# Nanobody changes against a nuclear transport factor 2 family protein

The site on this nuclear transport factor 2 family protein from Pseudomonadota mixes aromatic and aliphatic side chains with charged groups and exposed backbone. A binder must cover the nonpolar surface without leaving buried polar groups unpaired. All structures and binding effects described here are computed, not measured.

Target sequence: MSSELPDCVARYFAADDTTDDRDLAACFSDDVRIHDEGGEHHGTAAALAWWHAARRRYDFHAEPREVQQDADRLTVRAQVTGTFPGSPIMLDHVFTLRGGRIAALAIG

Starting nanobody: QVQLQESGGGLVQPGSSLRLSCAASGFDFDEYRMHWVRQAPGKGPEWVSSIDKGGGDTNYATSVKGRFSISRDNPSKTLYLQMNSLRPEDSAVYYCARFGFFFGGFDLNDLKYRGQGTQVTVSS

Here is the predicted structure of the unmutated complex.
């Protein structure tokens, strides 16, 4: 499973409370755009803040289940677990990759 | 502008069924996970059910699982909740909602994108 994912995407999914912020930031391009149904975030600092806020609130973990790649676009359907109502749920993670980094991520 | 309008509520006896509808406009309905949330008088809001954009992943609160069924019809931009075996504790105003998962989370006290609600009263 992890061998099916580009390194930056695999590292993004593997990140947890022990992950150095610099290692997580390295998964993203400097101009990364993240679309989560509740808002949009631009840049690595905002992406890290978004990730930490979600971790702090919900203790979430996303486990990749299905992967589809088309050129620089990667769609990962992941089972997301956490302390939120209705856990677990299936969410599509649509990554756009550039230079071995995540340039865009849309979750829905 | 996002618009959601719930309908189908009513006053019914325990054991009855109701089907709620939610008409959506002003956004790309087909691209969003949709939710039902309910609020009884004097109580905080309670998440009831969700369905993903394609309809293949449905989730339910423990209190309604097995009795309620969520569905959607993307061509008509409509969300549904089939409520069977209704109980007095299901009495509430029911809202359909669109809200983000990670950013802002499930902030049931601040649902920016919800309708005006439809009243369901189950009375013996």
């Amino acid at each position: 499973m992890s061998s099916e994912l580009p390194d930056c995407v695999a590292r993004y999914f593997a990140a947890d409370d022990t992950t150095d912020d610099r290692d997580l930031a390295a998964c993203f391009s400097d101009d990364v755009r993240i679309h989560d149904e509740g808002g949009e975030h631009h840049g690595t600092a905002a992406a890290l803040a978004w990730w930490h806020a979600a971790r702090r609130r919900y203790d979430f973990h996303a486990e990749p289940r299905e992967v589809q790649q088309d050129a620089d676009r990667l769609t990962v359907r992941a089972q997301v677990t956490g302390t939120f109502p209705g856990s677990p749920i299936m969410l599509d993670h649509v990554f756009t990759l550039r230079g071995g980094r995540i340039a865009a991520l849309a979750i829905g | 502008q996002v618009q959601l309008q719930e309908s189908g509520g009513g006053l019914v006896q325990p054991g009855s069924s109701l089907r709620l509808s939610c008409a959506a406009s002003g956004f790309d309905f087909d691209e969003y996970r949709m939710h039902w949330v309910r609020q009884a008088p004097g109580k905080g809001p309670e998440w009831v059910s969700s369905i993903d954009k394609g309809g293949g992943d449905t989730n339910y609160a423990t209190s309604v699982k097995g009795r309620f069924s969520i569905s959607r019809d993307n061509p008509s931009k409509t969300l549904y909740l089939q409520m069977n075996s209704l109980r007095p504790e299901d009495s509430a105003v029911y809202y359909c909602a669109r809200f983000g998962f990670f950013f802002g989370g499930f902030d049931l006290n601040d649902l920016k994108y919800r309708g005006q609600g439809t009243q369901v009263t189950v009375s013996s």

Numbering runs sequentially along each chain rather than following an antibody scheme. Each variant is built from and compared with the working design, the best so far.

## R33->T/N59->L

Binder R33 in CDR1 touches target I89 and hydrogen-bonds to E37 and M90, while binder N59 in CDR2 bonds to the target's P88 backbone. The variant is predicted to bind more weakly and is set aside. It has no reliable pose, but lost side-chain hydrogen bonds are a plausible cause.

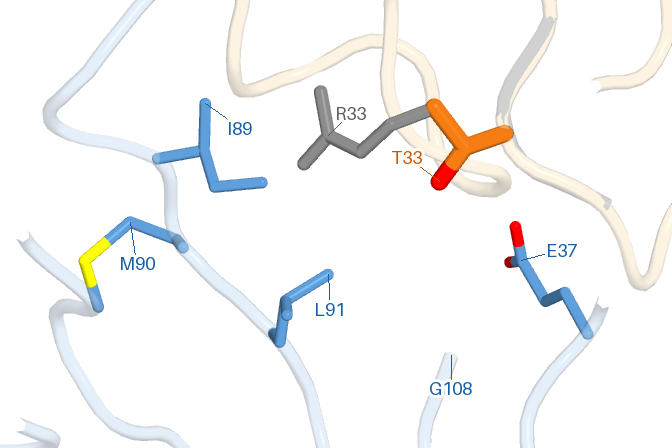
R33->T near target E37, I89 and M90, with the old side chain gray, the new one orange and target residues blue. Dashes in these pictures mark polar contacts in a single prediction; the text counts only contacts that most of the models share.

## D57->S/N59->R

In CDR2, binder D57 and N59 hydrogen-bond to the target backbone at M90 and P88, respectively. Changing both is predicted to be damaging. The new contacts are uncertain, though a shorter serine and a longer arginine may not suit the spacing of those backbone groups.

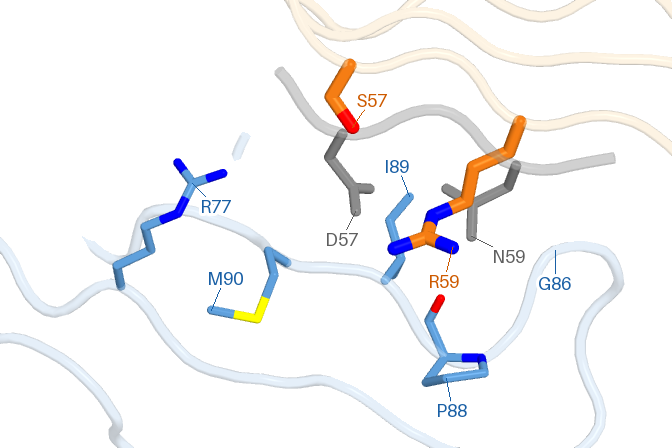
D57->S/N59->R beside target R77, P88 and M90.

## R33->W/F103->L

Binder R33 spans target E37, I89 and M90; F103 in CDR3 rests on target H41 and bonds through its backbone to D36. Weaker binding is predicted, so the starting design stays. Without a dependable pose, neither change can be singled out.

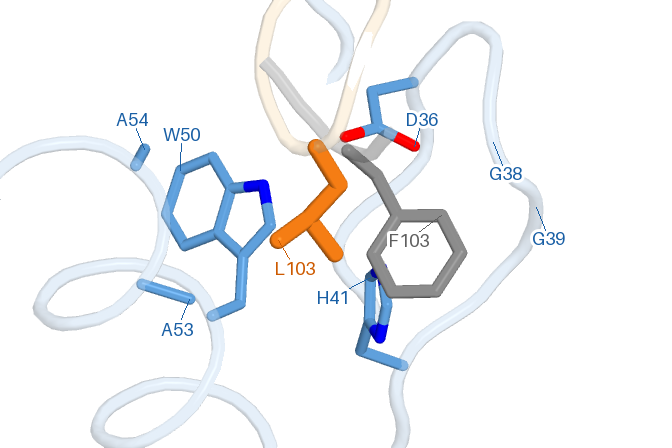
F103->L with target D36, H41 and W50.

## F101->T/G105->L

In CDR3, binder F101 lies against target V80, F84 and L91, whereas G105 only grazes target Y58. This variant is predicted to bind far more tightly and becomes the working design.

Binder T101 makes only glancing contacts, while L105 settles against target Y58 and F84. Binder F102 leaves target D36, F60 and I107 and gains the helix residues A53 and R57, with binder F103 now covering the vacated surface. Redistributing bulk along the loop probably improves its nonpolar fit, although neither change is isolated.

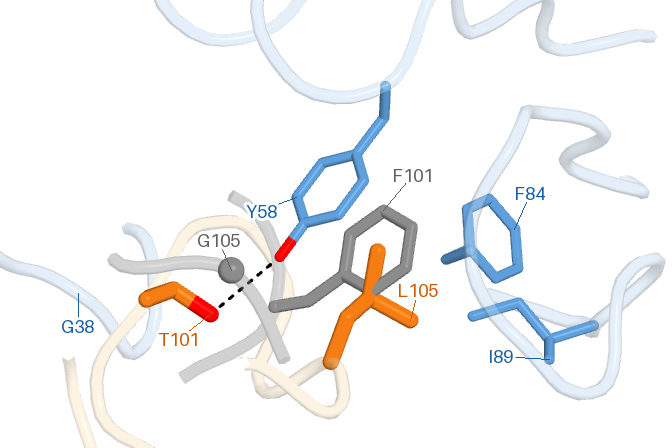
F101->T/G105->L among target G38, Y58, F84 and I89.

## R33->V/T101->H

Binder R33 hydrogen-bonds to target E37 and M90, and binder T101 skims target D36, E37, G38 and Y58. The pair is predicted to be severely damaging, and no reliable pose emerges. Valine cannot reproduce arginine's side-chain hydrogen bond, and histidine may crowd the loop.

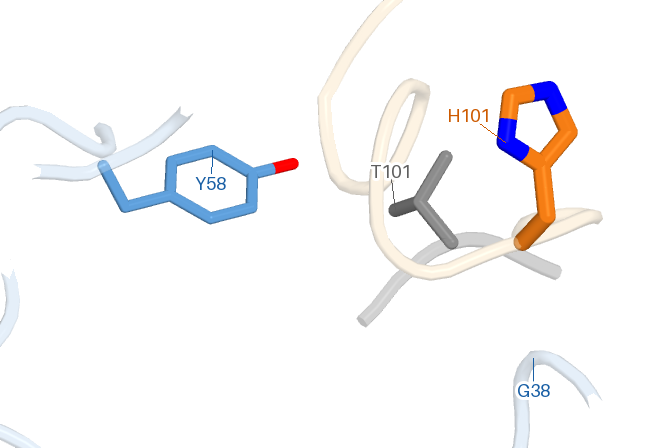
T101->H near target G38 and Y58.

## F103->I/L105->F

Binder F103 now contacts target D36, W50, A54, F60, L91 and I107, while binder L105 covers target Y58 and F84. Much weaker binding is predicted.

Binder I103 keeps the backbone bond to target D36 but packs against W50 alone. Binder F105 adds target V80 and I89, and binder R33 loses its bond to target E37. The wider reach at 105 apparently cannot offset these losses.

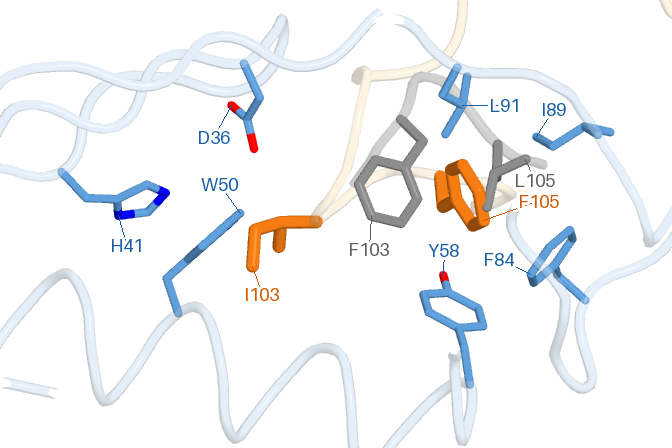
F103->I/L105->F among target D36, W50, Y58 and F84.

## D57->S/L105->G

Binder D57 sits against target I89 and M90, and binder L105 against target Y58 and F84. This variant is predicted to bind far more weakly and cannot be placed with confidence. Glycine removes the side chain that covered the aromatic pair, a likely cost, though serine may contribute.

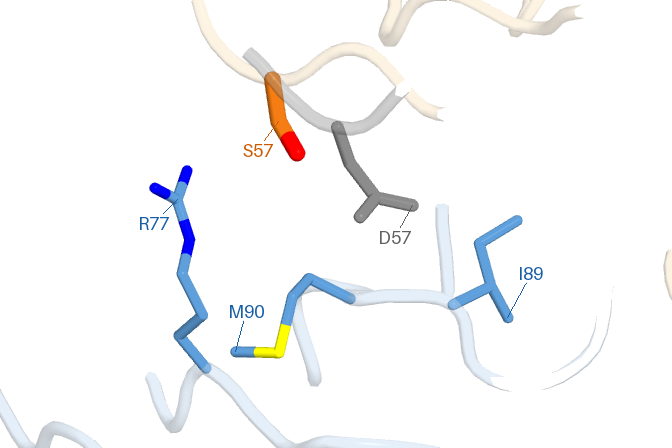
D57->S beside target R77, I89 and M90.

## D52->W/F102->M

Binder D52 in CDR2 forms a salt bridge with target R77, and binder F102 lies along the target helix between W50 and Y58. The changes are predicted to be highly damaging. No trustworthy pose results; losing the charge pair, the ring's broad packing or both could be responsible.

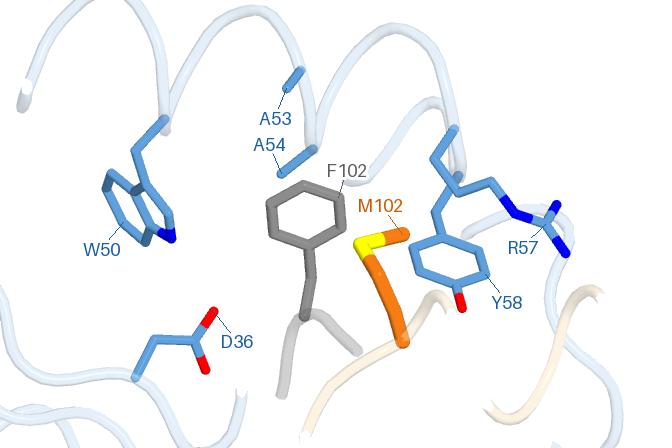
F102->M with target W50, A53, A54, R57 and Y58.

## F103->L

Binder F103 occupies the nonpolar surface around target F60, L91 and I107, with its backbone bonded to D36. Leucine here is predicted to weaken binding greatly.

L103 instead touches target W50, A53 and A54, and its backbone bond moves to Y58. Binder R33 also loses its bond to target E37. As with isoleucine, hydrophobicity alone seems insufficient, and the ring's reach and shape probably matter.

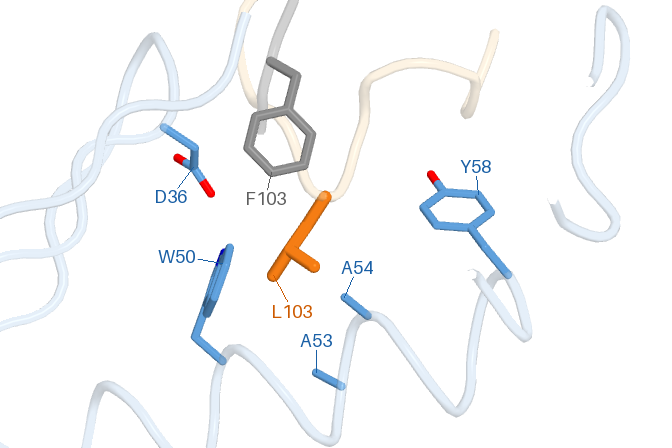
F103->L near target D36, W50, A54 and Y58.

## K53->R/D57->N

Binder K53 in CDR2 brushes target G108, while binder D57 touches target I89 and M90 and bonds to the latter's backbone. The variant is predicted to bind more weakly.

Binder R53 remains peripheral. N57 still touches target M90 but lacks the hydrogen bond, and the bridge from binder D52 to target R77 disappears. These polar losses probably outweigh the contacts gained by binder N59 and F106.

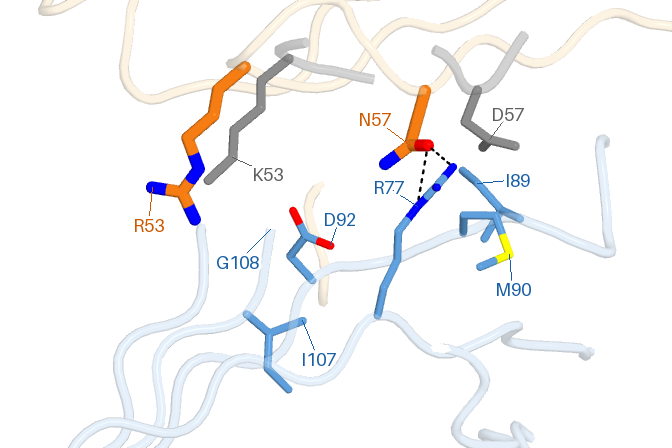
K53->R/D57->N with target R77, M90 and G108.

## D52->Y

Binder D52 pairs its negative charge with target R77. Tyrosine is predicted to be very damaging. It packs against and hydrogen-bonds to target D92, and the pose shifts: binder D57 takes over the R77 bridge, while CDR1 loses contacts with target E37. A small acid at 52 may help keep the whole interface aligned.

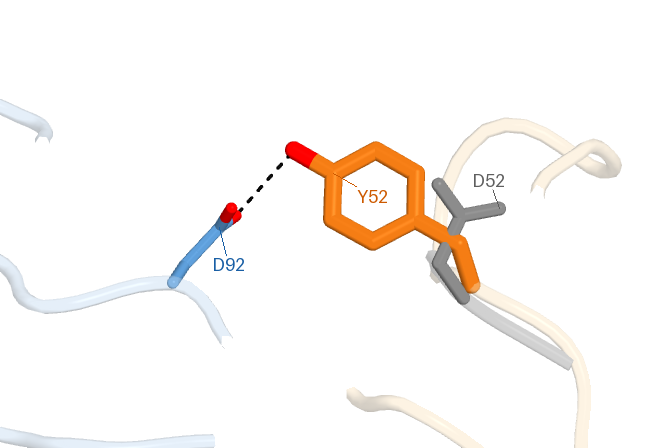
D52->Y beside target D92.

## N59->H/G104->R

Binder N59 hydrogen-bonds to the target backbone at G86 and P88, and G104 in CDR3 scarcely reaches target E37. Predicted binding is far weaker, and the pose is unresolved. Histidine may disturb the backbone bonds, or arginine may restrict a turn that glycine allows.

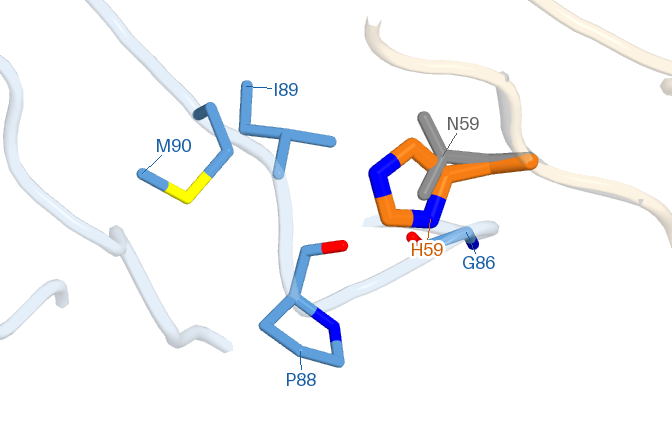
N59->H near target G86, P88 and I89.

## L105->D

Binder L105 lies against the rings of target Y58 and F84. With aspartate, the nanobody is predicted to bind much more weakly. D105 makes no stable target contact, and binder F102 loses target A53 and R57. A carboxylate is costly to remove from water, which likely keeps it off this nonpolar patch.

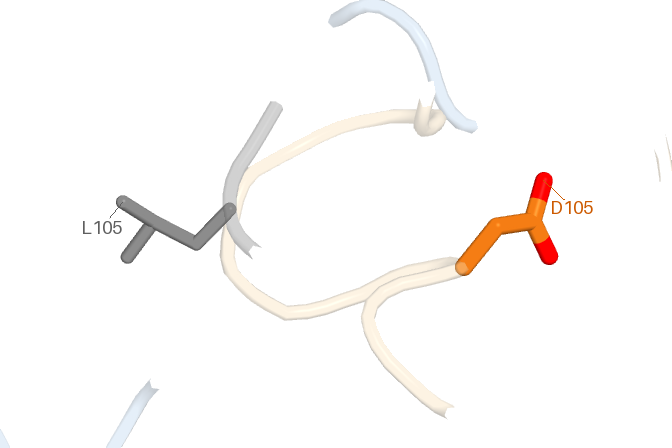
L105->D in close-up.

## T101->L

Binder T101 only lightly touches target D36, E37, G38 and Y58. This change is predicted to be strongly damaging. No reliable pose is available, and the sparse old contacts do not explain the effect. Although the starting loop accommodates phenylalanine here, the rearranged loop may need something small or polar.

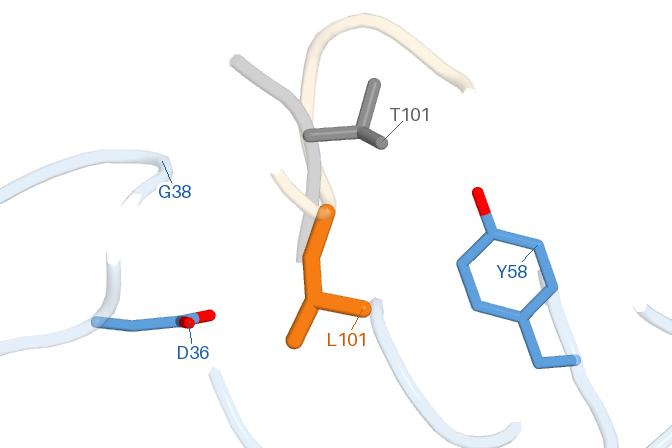
T101->L near target D36, G38 and Y58.

## L105->M

Binder L105 presents a branched side chain to target Y58 and F84. Methionine is predicted to weaken binding, though less than aspartate does. M105 contacts target I89 instead, suggesting that leucine's shape matters as well as its nonpolar character.

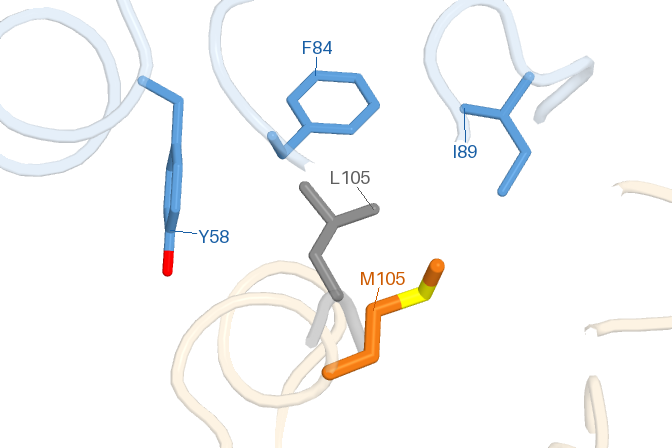
L105->M among target Y58, F84 and I89.

## Y32->H

Binder Y32 in CDR1 rests against target E37. Histidine is predicted to be advantageous and joins the working design.

H32 keeps that packing and adds a hydrogen bond to target E37. Binder R98 gains a salt bridge to the same glutamate, while binder R33 loses its backbone bond to it. The smaller polar ring probably lets the carboxylate meet better-placed partners.

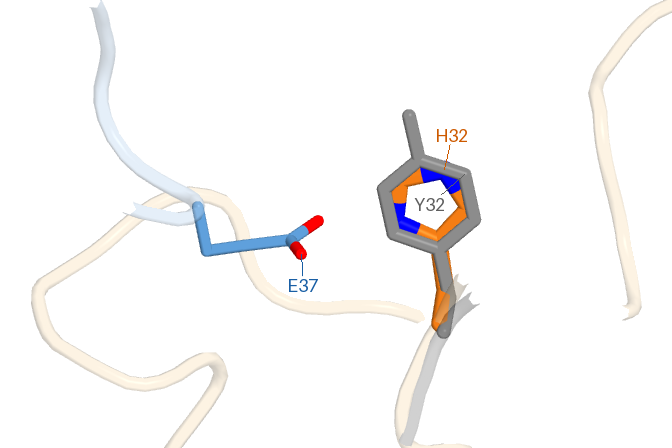
Y32->H beside target E37.

## Y32->H/F101->T/G105->L

The best design overall carries these changes and is predicted to bind far more tightly than the start, with a confidently modelled interface.

Final nanobody: QVQLQESGGGLVQPGSSLRLSCAASGFDFDEHRMHWVRQAPGKGPEWVSSIDKGGGDTNYATSVKGRFSISRDNPSKTLYLQMNSLRPEDSAVYYCARFGTFFGLFDLNDLKYRGQGTQVTVSS

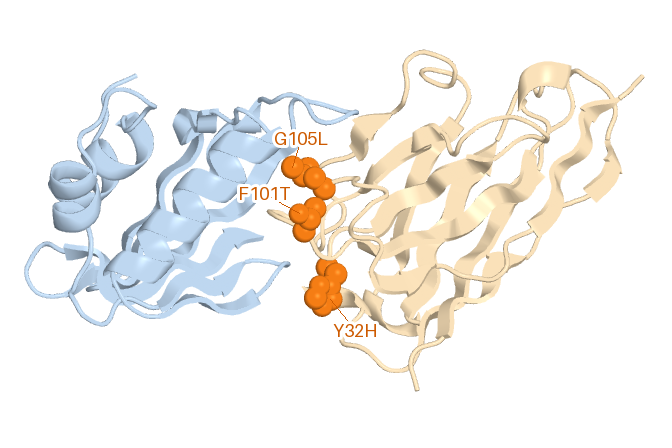
The whole complex, with the target pale blue, the binder pale orange and the Y32->H/F101->T/G105->L side chains as orange spheres.

The predictions favor a closely fitted nonpolar CDR3: binder F102 along the target helix, F103 against target F60, L91 and I107, and L105 on target Y58 and F84. Alongside these, they favor a small threonine at binder position 101 and possibly glycine at 104, which is changed only in combination.

Around this core, they favor matched polar partners. Binder H32 and R98 engage target E37, binder D52 pairs with target R77, and binder D107 with target R57. Binder R33, D57 and N59 hydrogen-bond to the target backbone at P88 and M90, although their importance is inferred only from paired changes.

The predictions argue against aliphatic replacements for binder F103, aspartate or methionine at 105, added bulk at 101 once L105 is present, and an aromatic residue in place of the acid at 52.